Substitutions at an antibody interface with a GST N-terminal domain-containing protein

The starting design is an antibody Fv whose heavy and light variable domains sit against helices and neighboring loops of a GST N-terminal domain-containing protein from a Chloroflexota bacterium.

Target sequence: MTATSYTLFHRIGEPASARIRQRVVELGLKPRIDFQNAETDGKEELARIGGSLTPALWDGKALTVGESAVARTLLTIQPEPGPEREDGW

Starting design: VH: DVQLQESGPSLVKPSQTLSLTCSVTGDSSKILFLSWIRKFPGNRLEYMGYVAYSGYTRYNPSLKSRISITRDTSKNQYYLDLNSVTTEDTATYYCANTINGYWGQGTLVTVSA VL: DIVLTQSPATLSVTPGNSVSLSCRASQSIDEFLHWYQQKSHESPRLLIKFANERASGIPSRFSGSGSGTDFTLSINSVETEDFGMYFCQQLYQLISTFGGGTKLEIK

This is the structural model for those sequences.
Amino acid sequence: MTATSYTLFHRIGEPASARIRQRVVELGLKPRIDFQNAETDGKEELARIGGSLTPALWDGKALTVGESAVARTLLTIQPEPGPEREDGW
Amino acid sequence: DVQLQESGPSLVKPSQTLSLTCSVTGDSSKILFLSWIRKFPGNRLEYMGYVAYSGYTRYNPSLKSRISITRDTSKNQYYLDLNSVTTEDTATYYCANTINGYWGQGTLVTVSA
Amino acid sequence: DIVLTQSPATLSVTPGNSVSLSCRASQSIDEFLHWYQQKSHESPRLLIKFANERASGIPSRFSGSGSGTDFTLSINSVETEDFGMYFCQQLYQLISTFGGGTKLEIK
Repeated sequence: MTATSYTLFHRIGEPASARIRQRVVELGLKPRIDFQNAETDGKEELARIGGSLTPALWDGKALTVGESAVARTLLTIQPEPGPEREDGW
Repeated sequence: DVQLQESGPSLVKPSQTLSLTCSVTGDSSKILFLSWIRKFPGNRLEYMGYVAYSGYTRYNPSLKSRISITRDTSKNQYYLDLNSVTTEDTATYYCANTINGYWGQGTLVTVSA
Repeated sequence: DIVLTQSPATLSVTPGNSVSLSCRASQSIDEFLHWYQQKSHESPRLLIKFANERASGIPSRFSGSGSGTDFTLSINSVETEDFGMYFCQQLYQLISTFGGGTKLEIK
């Protein structure tokens, strides 16, 4: 199934989050990333790991916060082989 | 420690399909995505598109439906097809990973009747 | 689309002198800018990644600065092997764009 090694904390109405969600799709990283809405299902988990701001990327050990830092970190992640096209969110 | 090498024809006639291969040697697991870039006479560079290791592709809108980038991971090869070429497609073609700065040596393709 | 404007188009310098090359973006690209050197008959060589980080094996006389829209490549004490073309590339958009280049030539 999925080898989701990362969690992206995001907010639906936030332009920076939308740009990062689009970047994840463009890099083919969707299978590697669990998307959690920081206003709903991701709220408690983000707070538990000491975060509050979005977009933020959790790799299981460290939280990377902010659009530019997250975008740059995404460039280091190996995509898994999978379908060439995926539908949107 | 990855190396990229372009191969394919150096001369293509107008209206035909330009087909190039990029062969990857060394640590191919470092290829997160593979891009095709061309340099026109006059040193203008154009980013043509990429294929991610997952198979996801994106193309420069200026090339629209003329371009196809594919891959064969078992051979560590990536392919560029550019359909319906004209003399304006004459350029040096590179395969590259521009995040980490890996570039092939480039291959000049001339489109001429 | 994001336009990168490089200046000057040509820069003549005597070896030993220092130079600065400019790249300006038409909109903010944060730090997502690479600098390349390309000599005749060679492929591009990555010099600076993400505006200010020297790539592996690049001499310390090369440095990059800037963020947002204004970026500079500096070469302190130019050496004869440094002559050639220099390009900037933005990676803010994955379908990226390149500057028109600066030719560094011997005076």

All structures here are modelled, and every effect on binding comes from a computed assessment of the interface rather than an experiment. Numbering runs sequentially along each chain, without an antibody numbering scheme. Binder residues are labelled heavy or light, and unlabelled residues belong to the target.

Heavy Tyr50, Tyr56 and Arg58 gather around the target's Glu26, and heavy Phe33 and light Leu94 lie against Leu27. Heavy Leu32, Tyr53 and Ser54 follow the stretch from Thr76 to Gly82, while heavy Ile99 meets Leu75. The light chain covers the helix from Ser68 to Leu75 and also reaches Arg23. Each trial alters the best design so far, called the reference, and is compared with it.

Trial 1 makes heavy A52D and Y53H, and the result is far inferior by the score. In the reference, heavy Ala52 grazes Leu27 and heavy Tyr53 rests against Pro79 and Pro81. The variant cannot be placed reliably, so its contacts are unknown. A carboxylate beside a leucine may be costly, as may a smaller, more polar ring against the prolines.

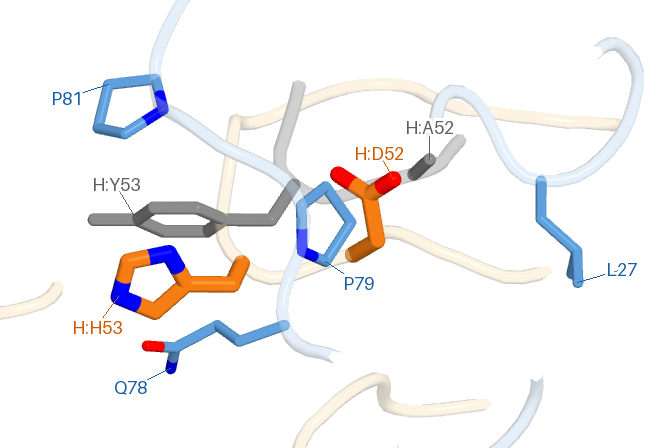
Heavy A52D and Y53H with Leu27, Gln78, Pro79 and Pro81, old side chains in gray, new ones in orange and target residues in blue. Each close-up shows one of several predicted models, with close polar atoms joined by dashes; a bond that most other predictions lack is treated as absent in the text.

Trial 2 combines light D30E and L94I, giving a poorer predicted binder. Light Glu30 keeps the hydrogen bond to Ser68 but brings its charge near Glu67. Light Ile94 retains Leu27 while losing the leucine's contacts with Arg23 and Glu26. Either repulsion or the altered branching could be responsible.

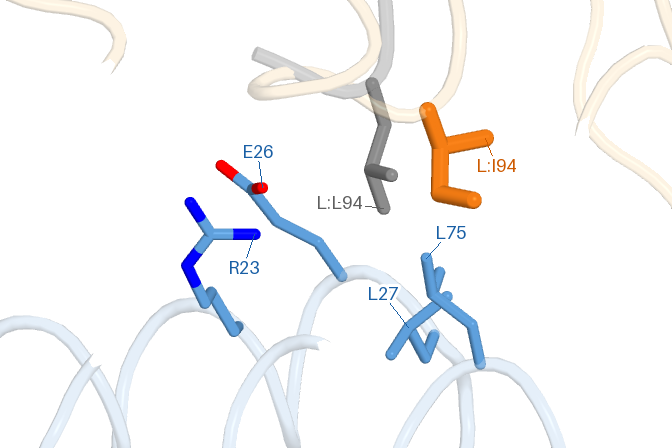
Light L94I with the target's Arg23, Glu26, Leu27 and Leu75.

With heavy I31K and light E31D in trial 3, the modelled interface deteriorates. Light Asp31 gains a hydrogen bond to Ser68 and a salt bridge to Arg72, both only brushed before, and heavy Lys31 just reaches Gln78 where isoleucine had no stable partner. However, the binder shifts: heavy Leu32 leaves Thr76 and Gln78, and heavy Tyr50 loses its hydrogen bond to the Glu26 backbone. These losses may outweigh the gains, which include new packing on Pro79.

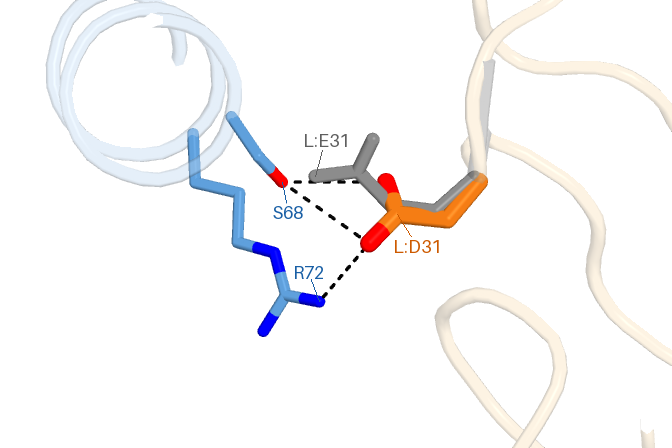
Light E31D with Ser68 and Arg72, the old binder superimposed on the new pose.

Trial 4, heavy L32I with light Y92H, leaves predicted binding about the same. Heavy Ile32 trades Thr76 and Gln78 for Pro79. Light His92 bonds to Arg23 through its backbone just as tyrosine does, which plausibly makes the side chain unimportant. The starting design remains the reference.

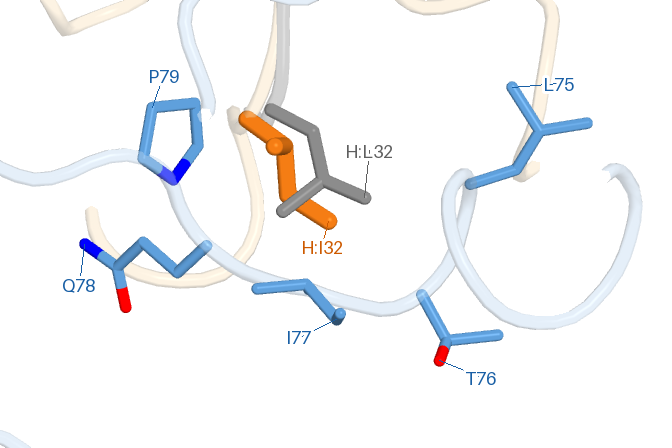
Heavy L32I beside the target stretch from Leu75 to Pro79.

In trial 5, heavy I99Y and light F32L are computed to be unfavorable. Heavy Tyr99 adds Thr76 to the Leu75 contact, but light Leu32 keeps only Arg72, whereas phenylalanine also covers Ser68 and Ala71. The pose moves, parting heavy Arg58 from Glu26 and heavy Tyr53 from Pro81. Extra bulk near Leu75 may be displacing the binder, although neither substitution is tested alone.

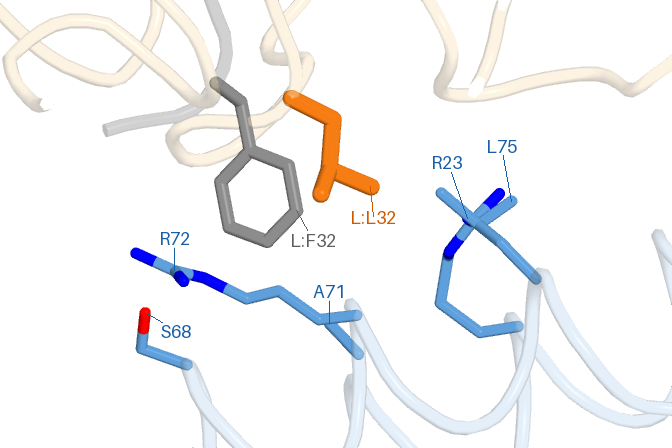
Light F32L with Arg23, Ser68, Ala71, Arg72 and Leu75.

Trial 6 introduces light F32Q and Y92V, with little change by the score. Light Gln32 replaces the ring's packing with a hydrogen bond to Arg23, and light Val92 preserves the backbone bond to that arginine. The backbone of light Leu91 joins in, so new polar contacts may offset the lost packing.

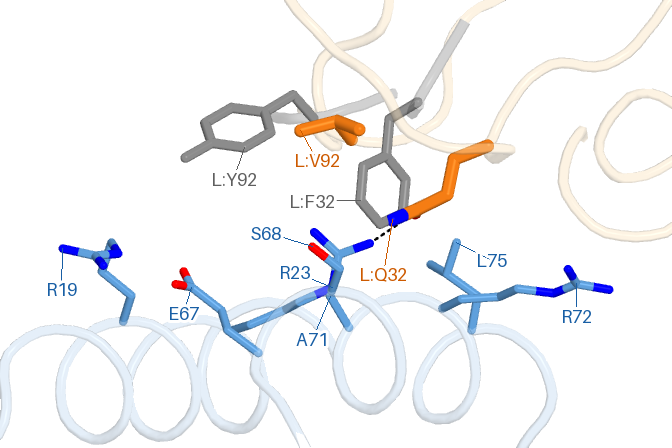
Light F32Q and Y92V with target residues including Arg23, Ser68, Ala71 and Arg72.

Heavy I31S and R58L, in trial 7, are expected to hurt greatly. Heavy position 31 has no lasting contact before or after, while heavy Leu58 gives up the arginine's packing and salt bridge with Glu26. The binder also moves, losing the heavy Tyr50 bond to Glu26 and contacts with Thr76 and Pro81. The penalty may reflect this wider rearrangement.

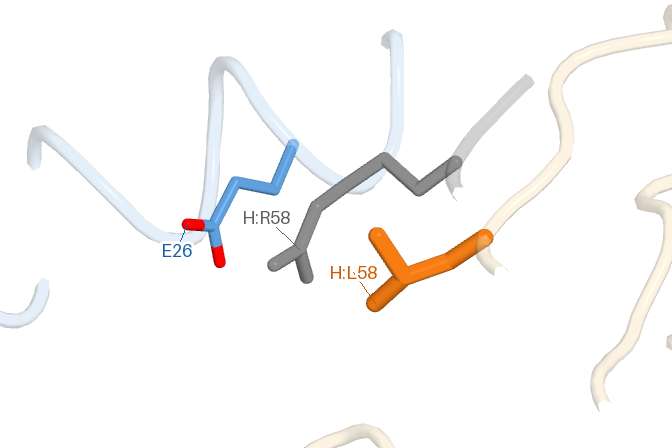
Heavy R58L and the target's Glu26.

Trial 8 pairs heavy T57H with light E53Y and is inferior by the score. Unlike the threonine, heavy His57 engages the target's tail, bonding to the Glu86 backbone and touching Asp87 and Gly88. Light Tyr53 loses the salt bridge to Arg72 and finds no replacement. Contacts with a possibly flexible tail seem a poor exchange for that charge pair.

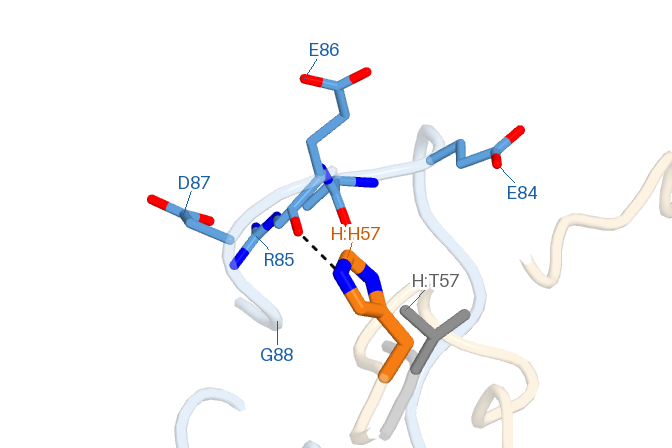
Heavy T57H beside target residues Glu84 to Gly88.

Trial 9 makes heavy R58L with light D30E, and the pair is computed to be roughly neutral. Heavy Leu58 only skims Glu26, and light Glu30 keeps the Ser68 bond, this time without a close approach to Glu67. The Glu26 salt bridge thus appears dispensable. By inference, trials 2 and 7 may owe more to light L94I and heavy I31S, or to those particular combinations.

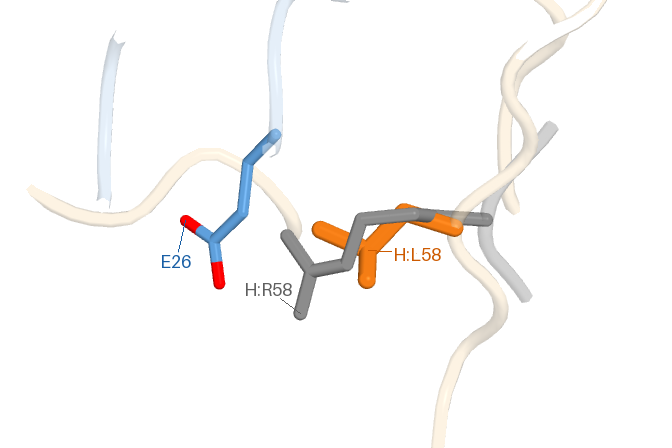
Heavy R58L shown with Glu26 of the target.

In trial 10, heavy S54D and I99V give a better predicted binder. Heavy Asp54 lies against Gly28, replacing the serine's backbone bond to Gly82, and the smaller heavy Val99 still meets Leu75. As the pose shifts, heavy Leu32 exchanges Thr76 and Gln78 for Leu27 and Leu29, and heavy Phe33 gains Leu75. Closer hydrophobic packing is a likely explanation, though the credit cannot be divided between the substitutions. Both are carried into the new reference.

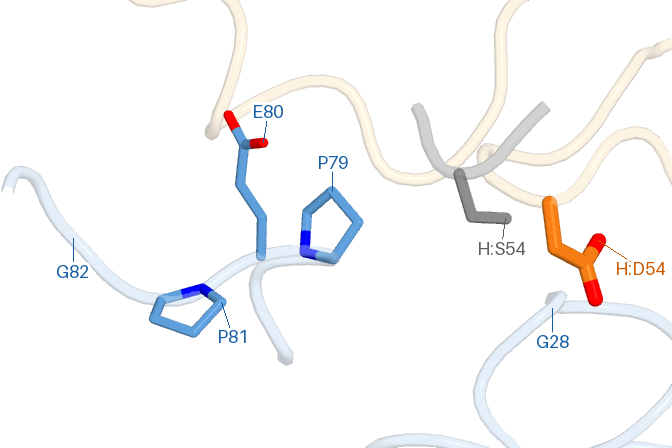
Heavy S54D with Gly28 and the target stretch from Pro79 to Gly82.

Trial 11 adds heavy Y53W and V99T, which are expected to hurt. Heavy Trp53 still covers Pro79 and Glu80 but lacks the hydrogen bond that tyrosine makes to Glu80 in this reference. Heavy Thr99 stays against Leu75 with a hydroxyl in place of a methyl, probably a poorer match for a nonpolar partner.

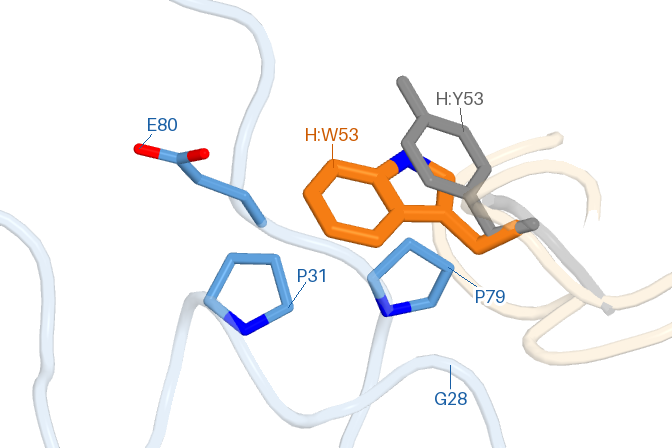
Heavy Y53W with Gly28, Pro31, Pro79 and Glu80.

With heavy L32P and D54N in trial 12, the modelled interface deteriorates. Heavy Leu32 fits against Leu27, Leu29, Leu75 and Pro79, whereas proline, in a shifted pose, makes only glancing contact with Leu75 and the following loop. Heavy Asn54 retains Gly28, so the missing leucine is the likelier cause.

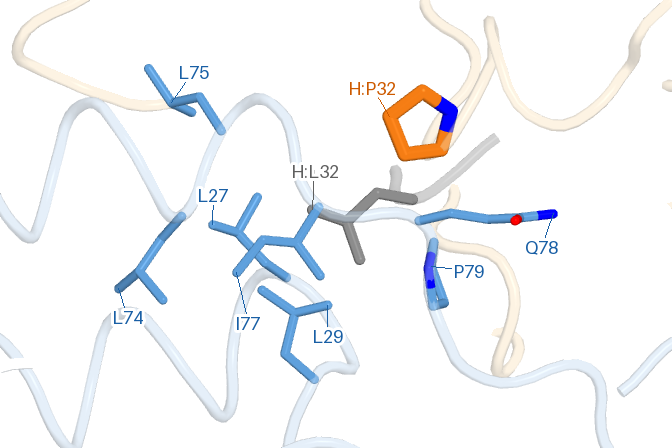
Heavy L32P with target residues including Leu27, Leu29, Leu75 and Pro79.

Trial 13, heavy R58Q with light Q93E, is superior by the score. Heavy Gln58 remains against Glu26 without the salt bridge, and light Glu93 lightly touches Arg23 where glutamine has no persistent contact. Attraction to that arginine may contribute, but the contacts do not clearly explain the gain. This variant becomes the reference.

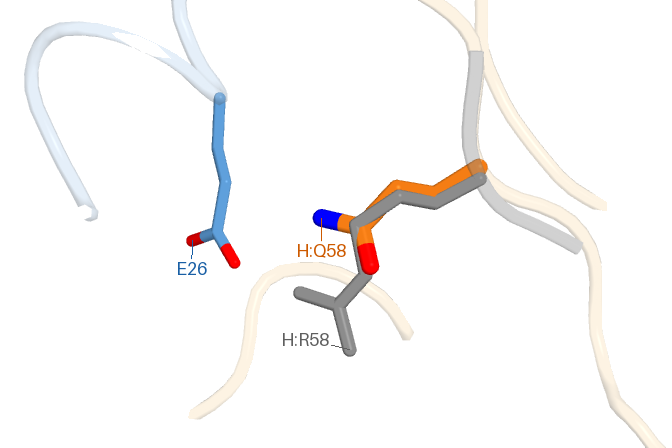
Heavy R58Q and the target's Glu26.

Heavy Q58L and light Y92F, in trial 14, make no appreciable difference to predicted binding. Heavy Leu58 has a looser contact with Glu26, and light Phe92 keeps the backbone bond to Arg23. Both positions again look tolerant, and the reference stands.

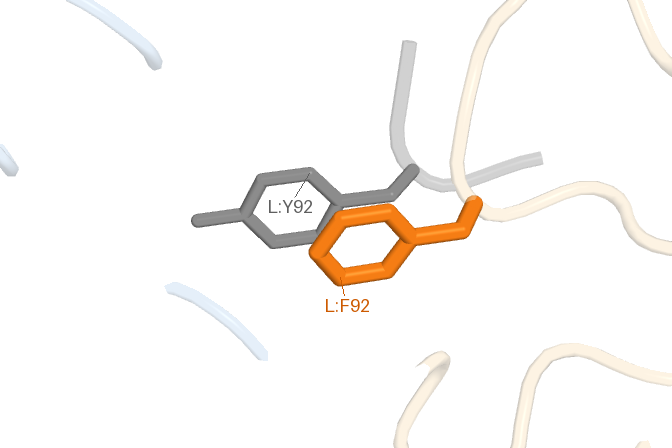
Light Y92F, with no target residue near enough to draw.

Trial 15 makes heavy Y50E and D54N, which are computed to be strongly unfavorable. In the reference, heavy Tyr50 bonds to the Glu26 backbone and heavy Asp54 touches Gly28, but the variant has no dependable pose to compare. Glutamate would remove a ring and a hydrogen bond donor while adding negative charge near Glu26. Heavy D54N may also contribute, since both variants containing it fare worse.

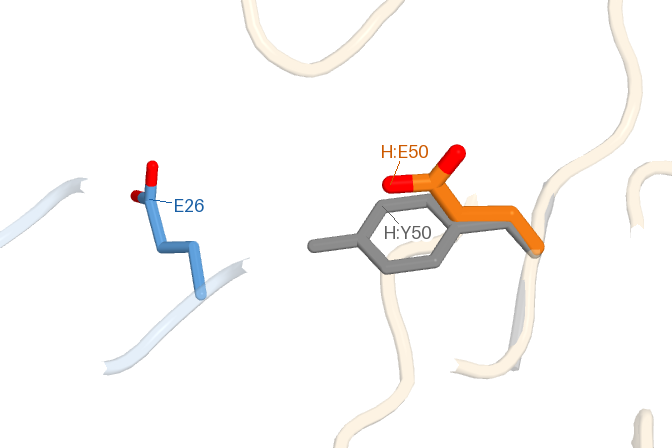
Heavy Y50E with Glu26, the variant superimposed on the earlier design's pose.

The best design overall comes from trial 13 and carries heavy S54D, R58Q and I99V with light Q93E. It is a far better predicted binder than the start, and its interface is modelled with confidence.

Final design: VH: DVQLQESGPSLVKPSQTLSLTCSVTGDSSKILFLSWIRKFPGNRLEYMGYVAYDGYTQYNPSLKSRISITRDTSKNQYYLDLNSVTTEDTATYYCANTVNGYWGQGTLVTVSA VL: DIVLTQSPATLSVTPGNSVSLSCRASQSIDEFLHWYQQKSHESPRLLIKFANERASGIPSRFSGSGSGTDFTLSINSVETEDFGMYFCQQLYELISTFGGGTKLEIK

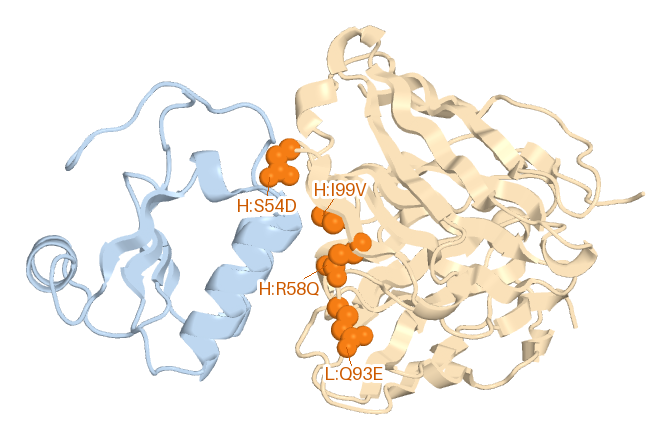
The final complex, with the target in pale blue, the binder in pale orange and side chains that differ from the start as orange spheres.

The predictions favor nonpolar coverage of the target's Leu27, Leu29, Leu75 and Pro79. Heavy Leu32 and Phe33 supply much of it, supported by a compact hydrophobic residue at heavy 99, tyrosine at heavy 53, phenylalanine at light 50 and leucine at light 94. Beside this patch, the favored design keeps heavy Tyr50 and Tyr56 at Glu26 and heavy Asp54 at Gly28, with acidic residues at light 30, 31 and 53 facing Ser68 and Arg72 and another at light 93 near Arg23.

Light 92 accepts varied side chains, heavy 58 need not be positive, and light 32 can apparently trade aromatic packing for a hydrogen bond. Because the substitutions come in pairs, the cautions are inferences: the predictions disfavor acids at heavy 50 or 52, proline at heavy 32, bulky or polar residues at heavy 99, polar replacements for heavy Ile31, and loss of the salt bridge between light Glu53 and Arg72.